The target is ribosomal RNA large subunit methyltransferase H from Entomoplasmatales.

Target sequence: MNINIICFGKIDSKNALHLAKDYQDKIVHYTKLNIVELQEEINSDLKSAMVKNEKKITDKLANFKNSTIILADINGAQITSEQLAKMIENNKDFQGGNLTFVIGPSDGFSPEFKNKYQNKISFGQITLPHQLFRIILLEQIFRSFKIINNEKYHK

Starting minibinder sequence: QEEESEDDEEAAEEILEEAKERMEETGNPEEAIQAFMHYLDKAEREIKNPESRKEAQERLFELIVEILQRFLQRQ

Predicted structure:
């Protein structure tokens, strides 16, 4: 199985970077994991910045042929850990085992961009620091594999 | 102005103490993250000085990172 994560920026806290690495090291026992950190375009012209950031995502997605794309968006469907585990398992067993999560830039996704992708998820309605969002996604992916394999994890 | 700053320091310390206690009481990372988000929002509402508020929220971030590390190490 192959899981890709496309996100913007770097984790700059040493403790947070170590935590993210620890989750990544746990996840790679279950799947190949690829994390792509894009440099975010920040511009006083908001529409121009959104277009450029979305192009960076689209250009990178061209490298992930036959991947199921899931946008991580505050307006996406709020899902449980069990629902995410089922999405991952279904992709592994019936959809070719290639899954790409896209964490949006600071200004989020344009309506035009969101209309291109049918799968959108949310872990809550509060805007999170992007470093923490990535860590939460990693924790949820790890938890999903624990659920899929009926392994103990803190519940 | 000094009285307001002293009130903000008290609010920040109370928030951090409650957040640590609540996050440590949880049995799982998802509940700890929910507690973190609650106290992040509480700091936004209750700490008036922007620099003190930012500092408290940064301390909350370091706290949730530490708590999540403990959960992972128990695996």
């Amino acid at each position: 199985m192959n899981i890709n994560i496309i996100c913007f920026g770097k984790i700059d806290s040493k403790n947070a970077l170590h935590l993210a690495k620890d989750y990544q090291d746990k996840i790679v026992h279950y799947t190949k994991l690829n994390i792509v950190e894009l440099q975010e375009e920040i511009n006083s012209d908001l529409k121009s910045a959104m277009v450029k950031n979305e192009k960076k995502i689209t250009d990178k997605l061209a490298n992930f042929k036959n991947s199921t794309i899931i946008l991580a968006d505050i307006n996406g469907a709020q899902i449980t850990s069990e629902q995410l585990a089922k999405m991952i398992e279904n992709n592994k067993d019936f959809q070719g085992g290639n899954l790409t999560f896209v964490i949006g830039p600071s200004d989020g996704f344009s309506p035009e961009f969101k209309n291109k992708y049918q799968n959108k998820i949310s872990f809550g309605q509060i805007t999170l620091p992007h470093q923490l969002f990535r860590i939460i996604l990693l924790e949820q992916i790890f938890r999903s594999f624990k659920i899929i394999n009926n392994e103990k994890y803190h519940k | 102005q000094e009285e307001e700053s002293e009130d903000d320091e008290e609010a920040a310390e109370e928030i951090l103490e409650e957040a640590k206690e609540r996050m440590e009481e949880t049995g799982n990372p998802e509940e700890a993250i929910q507690a973190f988000m609650h106290y992040l929002d509480k700091a936004e509402r209750e700490i008036k000085n922007p620099e003190s508020r930012k500092e408290a929220q940064e301390r909350l971030f370091e706290l949730i990172v530490e708590i999540l590390q403990r959960f992972l190490q128990r695996q």

All structures and binding effects described here are computed, not measured.

Trial 1. What happens when the starting binder, the first baseline, receives E62N+I64Y+L68I in helix 3?

Prediction: The variant ranks lower and is dropped. In the baseline, binder E62 hydrogen-bonds to target S13, while I64 and L68 rest against target L132 and L19, respectively. The variant cannot be placed reliably on the target, so its contacts are unknown, and no single mutation can be blamed.

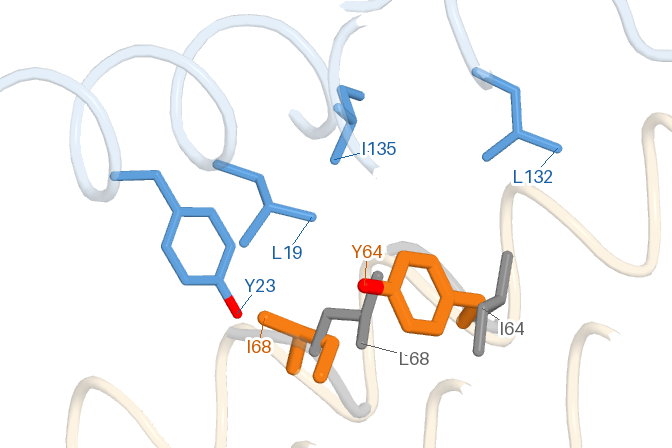
Binder mutations L68I and I64Y near target L19, Y23, L132 and I135, with old side chains in gray, new ones in orange and target residues in blue. Only one of the repeated predictions is pictured each time, with dashes for its possible hydrogen bonds; the text follows the consensus of the predictions, so the two can differ.

Trial 2. How does E62L+F71L+L72Y, also in helix 3, compare with the baseline?

Prediction: It underperforms in silico and is not kept. Leucine cannot make binder E62's side-chain hydrogen bond to target S13. The other mutations alter F71, which lies against target H154, and L72, which meets target D22, Y23 and K26. Any of these changes could matter, but the modelled complex is too uncertain to say which.

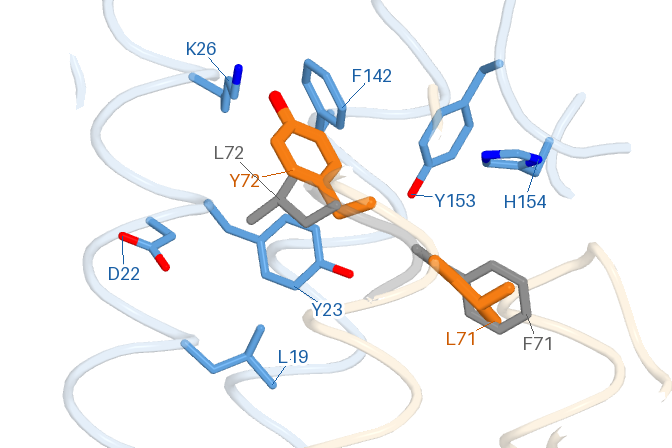
L72Y and F71L, overlaid on the baseline pose, near target D22, Y23, K26 and H154.

Trial 3. What is the effect of F61M+L68I+L72V, which keeps all three helix 3 positions hydrophobic?

Prediction: The combination is predicted to be harmful, so the baseline stays. Binder F61 ordinarily contacts target A16, Q131 and L132, with L68 and L72 continuing the same helical face. No dependable binding geometry emerges for the variant. Hydrophobicity alone seems insufficient here, perhaps because the ring is lost or because the beta-branched replacements fit differently.

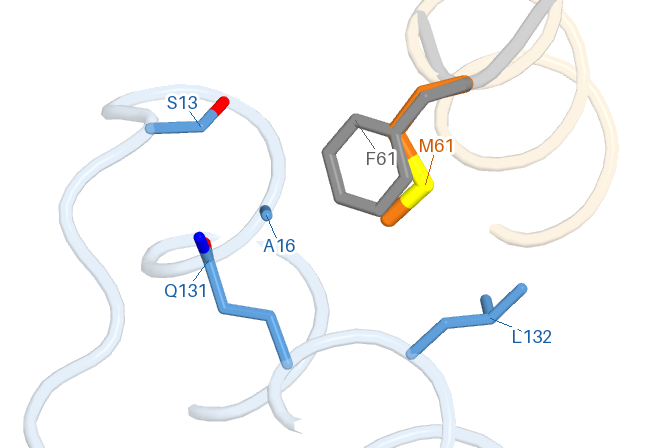
F61M, superimposed on the baseline pose, beside target S13, A16, Q131 and L132.

Trial 4. What does the extra carbon of V65I do in helix 3?

Prediction: The mutation is predicted to be harmless, but it brings no gain and is not adopted. Isoleucine touches target N15, A16 and L19 just as valine does. The site appears to have room for a slightly larger side chain without offering it a new partner.

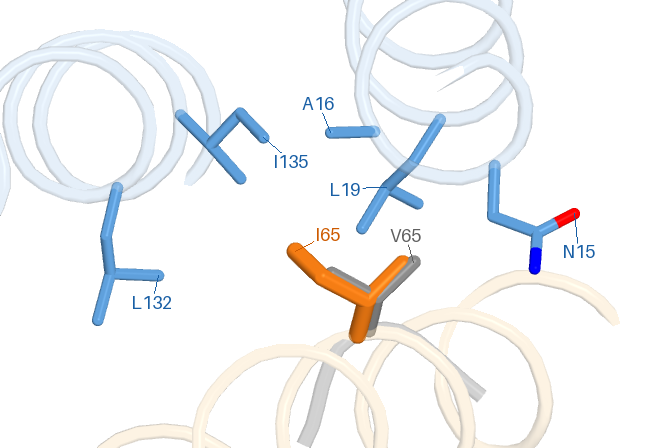
V65I with target N15, A16, L19, L132 and I135.

Trial 5. How does the binder fare with Q75D at its C-terminus?

Prediction: It ranks about the same, and Q75 stays. The glutamine leans on target Y153 and H154 and hydrogen-bonds to H154, whereas the shorter aspartate keeps only the packing against H154. These terminal interactions may contribute little, as is common at a mobile chain end.

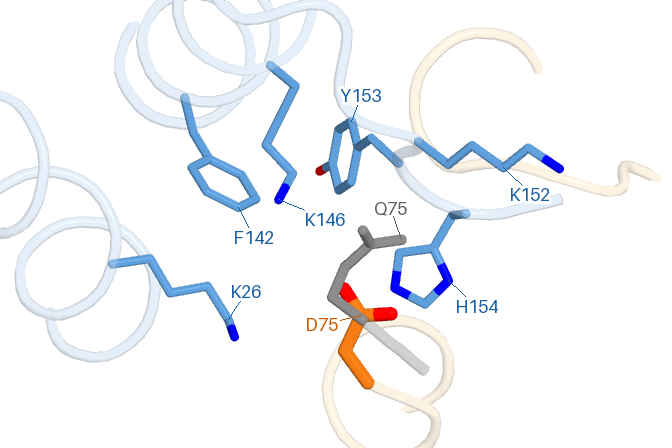
Q75D near target K152, Y153 and H154.

Trial 6. What follows from Q69T in helix 3?

Prediction: The variant ranks higher and becomes the baseline. Binder Q69 hydrogen-bonds to the backbone of target N15 and sits against target L19, while threonine only grazes L19. Since interactions are lost, the contacts do not explain the gain.

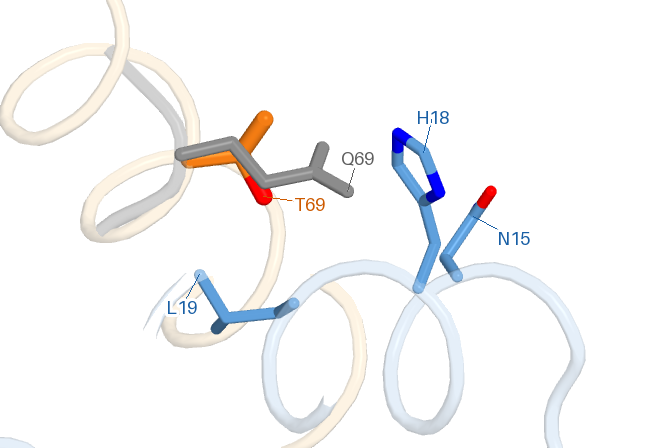
Q69T beside target N15, H18 and L19.

Trial 7. What comes of P29I+A32L+E58R, spread over helices 2 and 3?

Prediction: This design is predicted to bind more tightly, and all three mutations carry forward. Binder P29 contacts target E139 and H154, whereas I29 retains only E139. Positions 32 and 58 make no lasting contact with the target before or after. Elsewhere, binder F36 now meets target P129, and binder E62 gains a hydrogen bond to target N15. The helices may settle differently, though the effect cannot be assigned to any one mutation.

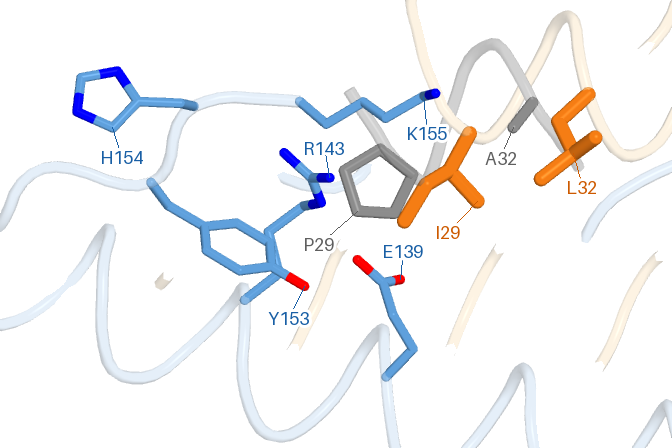
P29I and A32L with target E139, R143, H154 and K155.

Trial 8. How does G27D+E62K+L68V, in a loop and helix 3, affect the complex?

Prediction: It is predicted to destabilize the complex severely and is discarded. In the baseline, binder G27 brushes target K155, E62 hydrogen-bonds to target S13 and N15, and L68 contacts target L19. The variant has no trustworthy placement. Losing a flexible glycine, reversing a charge and shortening a hydrophobic side chain are all plausible costs that this trial cannot separate.

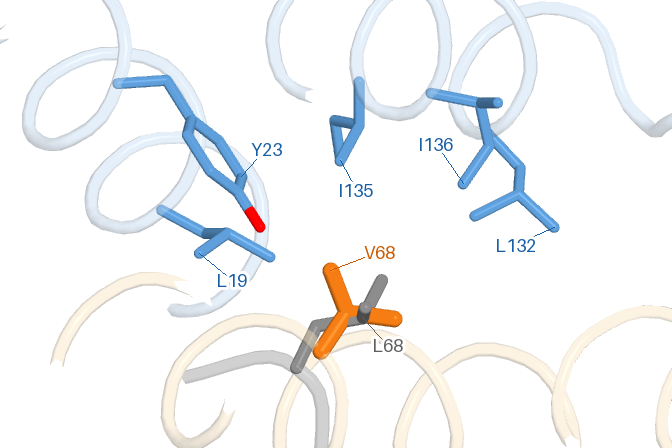
L68V, overlaid on the baseline pose, near target L19, Y23, L132, I135 and I136.

Trial 9. What happens when I64V removes one carbon from a helix 3 side chain?

Prediction: The design ranks far lower, so I64 remains. Valine still touches target L132, and binder I33 now reaches that residue too, so the contacts do not account for so large a drop. One possibility is that isoleucine's additional carbon is needed for a snug fit against target L132.

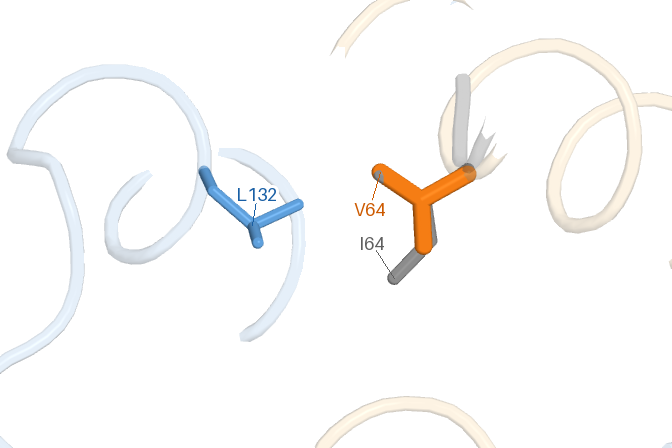
I64V next to target L132.

Trial 10. Where does G27L+V65W+Q75M stand relative to the baseline?

Prediction: It underperforms by a wide margin in silico and is set aside. Binder V65 contacts target N15, A16 and L19; tryptophan gives up L19 and extends to target Q131, L132 and I135. Meanwhile, binder F61 loses target A16, Q131 and L132 and meets P129 instead, suggesting that the bulky indole crowds it out. The other mutations may contribute, since L27 loses a faint contact with target K155 and M75 loses a hydrogen bond to the backbone of target H154.

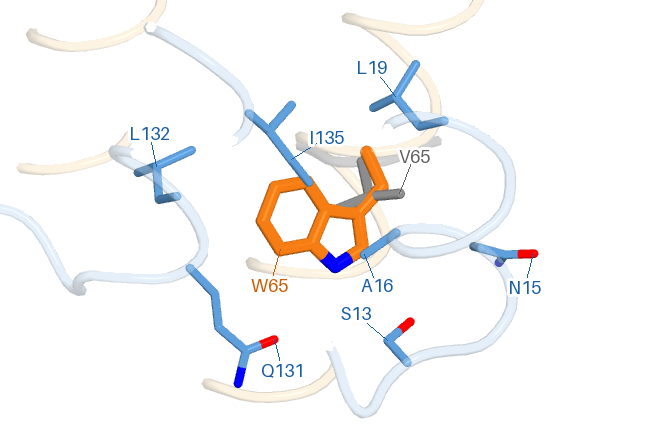
V65W among target N15, A16, L19, Q131, L132 and I135.

Trial 11. What does L68W do on the same face of helix 3?

Prediction: It is predicted to stabilize the complex and joins the baseline. Leucine contacts only target L19. Tryptophan keeps that partner, adds target Y23, L132, I135, I136 and E139, and hydrogen-bonds to Y23. Its broad ring seems to fill a largely hydrophobic hollow between target helices, while the indole NH offers a hydrogen-bond donor. That apparently outweighs the loss of the bond between binder E62 and target N15.

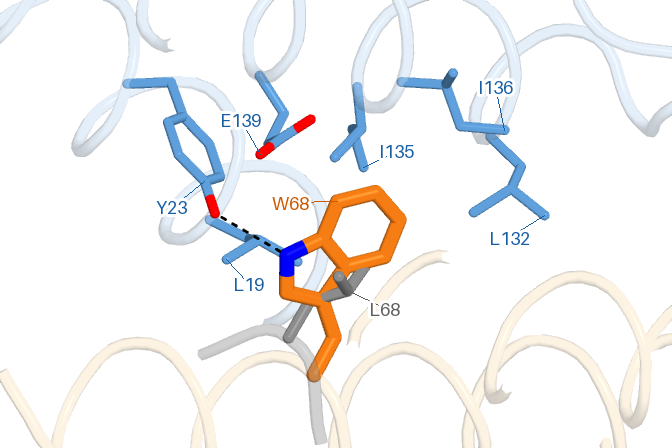
L68W with target L19, Y23, L132, I135, I136 and E139.

Trial 12. How does the design respond to I29L+F61L+R74M in helices 2 and 3?

Prediction: Its rank is essentially unchanged, and the baseline stands. Binder L29 contacts target E139 and K155 as I29 does, and M74 gives up a marginal contact with target K155. Of F61's target partners A16, Q131 and L132, leucine keeps only Q131. Hydrogen bonds appear from binder E62 to target N15 and from binder Q75 to the backbone of target H154, which may offset the reduced packing.

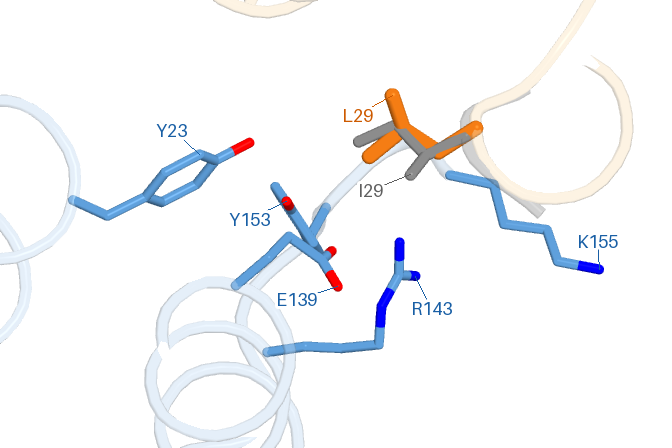
I29L near target E139, R143 and K155.

Trial 13. What results from I33M+F61I+Q75M, spanning both helices and the C-terminus?

Prediction: The variant is predicted to bind much more weakly and is rejected. Binder M33 preserves the contact with target I136, and M75 trades a light touch on target H154 for packing against Y153. Binder I61, however, leaves target A16, Q131 and L132 for P129, and binder W68 loses target L132. The resemblance to trial 10 points to disturbed packing around position 61, although neither trial isolates it.

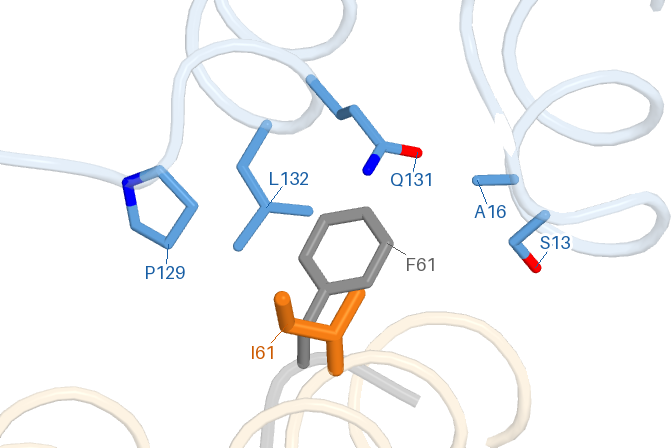
F61I with target A16, P129, Q131 and L132.

Trial 14. What happens when V65K puts a charge on this face of helix 3?

Prediction: The mutation is predicted to be very harmful, and valine stays. In the baseline, V65 nestles against target N15 and A16; with lysine, no reliable bound arrangement is found. A long, charged side chain probably suits this close-fitting site poorly, consistent with isoleucine being tolerated and the tryptophan-containing variant faring badly.

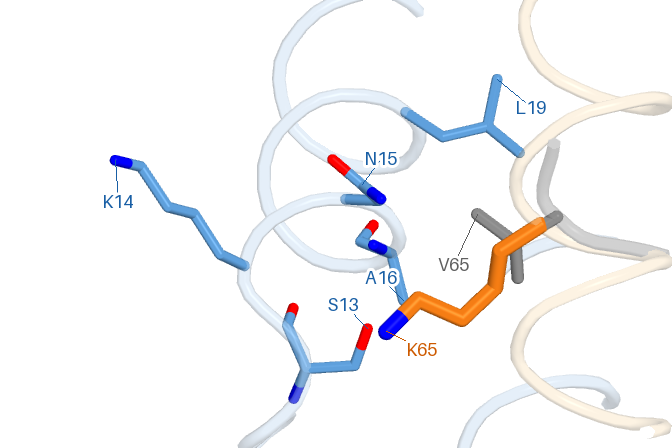
V65K, superimposed on the baseline pose, beside target K14, N15, A16 and L19.

Trial 15. What does adding a hydroxyl through F36Y do in helix 2?

Prediction: The variant ranks level with the baseline and is not retained. The binder's ring keeps its contact with target L132 and exchanges target P129 for L128. The hydroxyl finds no hydrogen bond to the target, so this looks like an even trade of nonpolar contacts.

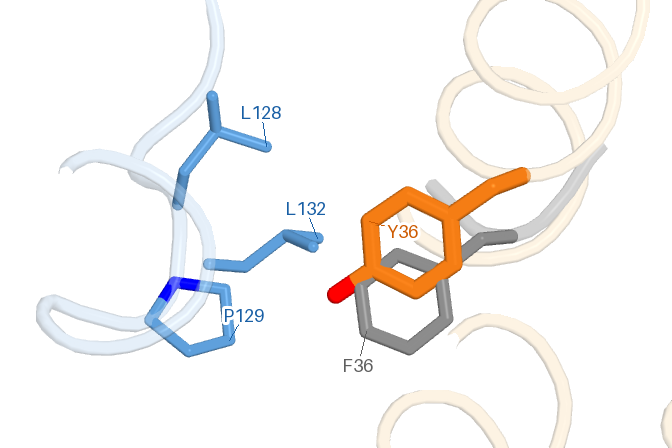
F36Y beside target L128, P129 and L132.

Trial 16. How does E30D, which shortens an acidic side chain in helix 2, turn out?

Prediction: It outperforms the baseline in silico and is carried forward. Binder E30, which hydrogen-bonds to target S81 in the starting design, has no stable partner by this stage. Aspartate forms salt bridges with target R143 and K155, and binder Q75 regains its hydrogen bond to the backbone of target H154. Since the charge is unchanged, the gain likely comes from holding the carboxylate in a better position.

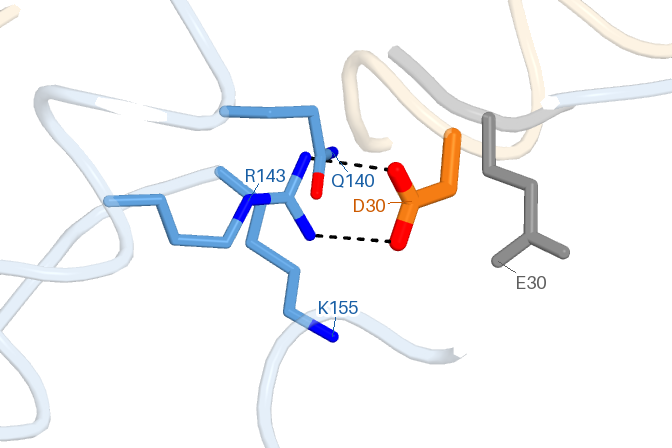
E30D with target Q140, R143 and K155.

Trial 17. What does V65I do now that the baseline includes W68 and D30?

Prediction: The effect is neutral in silico, so V65 is kept. Valine here contacts target N15 and A16, and isoleucine also reaches L19. The added contact brings no evident benefit, perhaps because binder W68 already covers target L19.

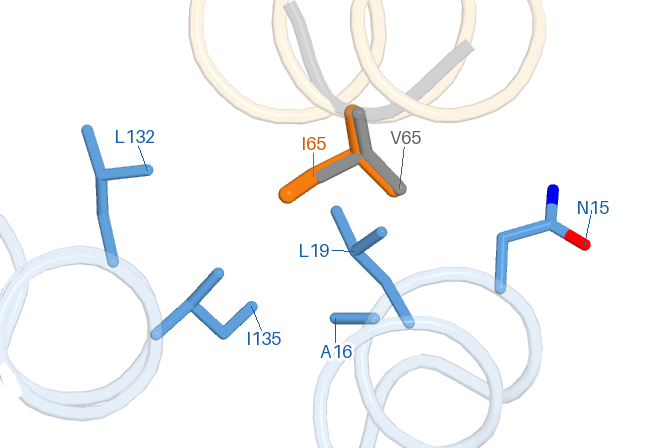
V65I near target N15, A16, L19, L132 and I135.

Trial 18. What is the outcome of F36Y+M37K+H38V at consecutive positions in helix 2?

Prediction: The set is predicted to be helpful and becomes the baseline. Binder K37 preserves methionine's packing against target I126 and L128 and adds a hydrogen bond to the backbone of target F123. Lysine can do both because its hydrocarbon stem ends in an amino group. Binder Y36 again swaps target P129 for L128 while keeping L132, and position 38 has no persistent target contact in either form. F36Y alone is neutral in trial 15, which makes M37K a plausible source of the gain, but it is never tested separately from its companions.

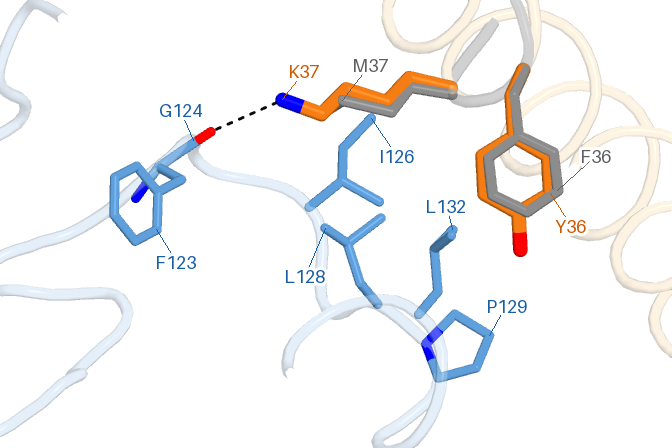
M37K and F36Y with target F123, I126, L128, P129 and L132.

The best design overall is that of trial 18, which carries P29I+E30D+A32L+F36Y+M37K+H38V+E58R+L68W+Q69T. It ranks far higher than the starting binder, and its interface is predicted with confidence.

Final sequence: QEEESEDDEEAAEEILEEAKERMEETGNIDELIQAYKVYLDKAEREIKNPESRKEAQRRLFELIVEIWTRFLQRQ

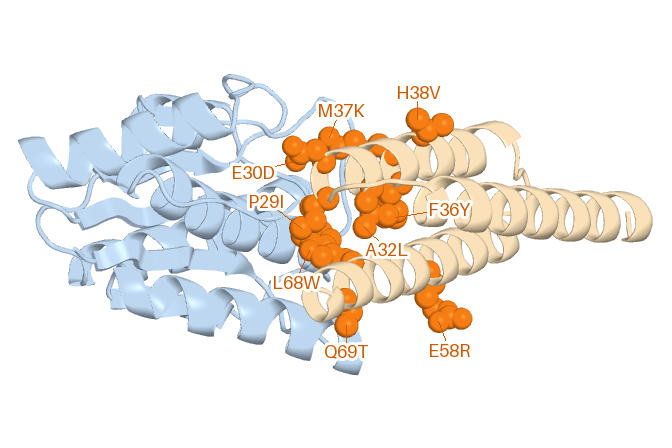
The whole final complex, with the target in pale blue, the binder in pale orange and side chains that differ from the start as orange spheres.

For this target, the predictions favor a closely fitted hydrophobic face on binder helix 3. Position 68 suits tryptophan, which spans target L19, Y23, L132, I135 and I136 and hydrogen-bonds to Y23. Position 64 prefers isoleucine to valine against target L132, and position 65 suits a compact valine or isoleucine beside target N15 and A16. Phenylalanine at 61 covers target A16, Q131 and L132, although leucine is tolerated in one combination. Flanking these, binder E62 hydrogen-bonds to target S13 and binder L72 lies against target L19, D22 and Y23; neither is varied alone.

On helix 2, the predictions favor aspartate at 30, facing target R143 and K155. The best design also places I29 against target E139, I33 against target I136 and an aromatic ring at 36 against target L132, while K37 crosses target I126 and L128 to reach the backbone of F123. The binder's C-terminus appears less demanding.

The clearest changes to avoid, according to the predictions, are valine at 64 and lysine at 65. Combined mutations also argue, less directly, against tryptophan at 65, isoleucine at 61, isoleucine or valine at 68, and replacing E62 or L72.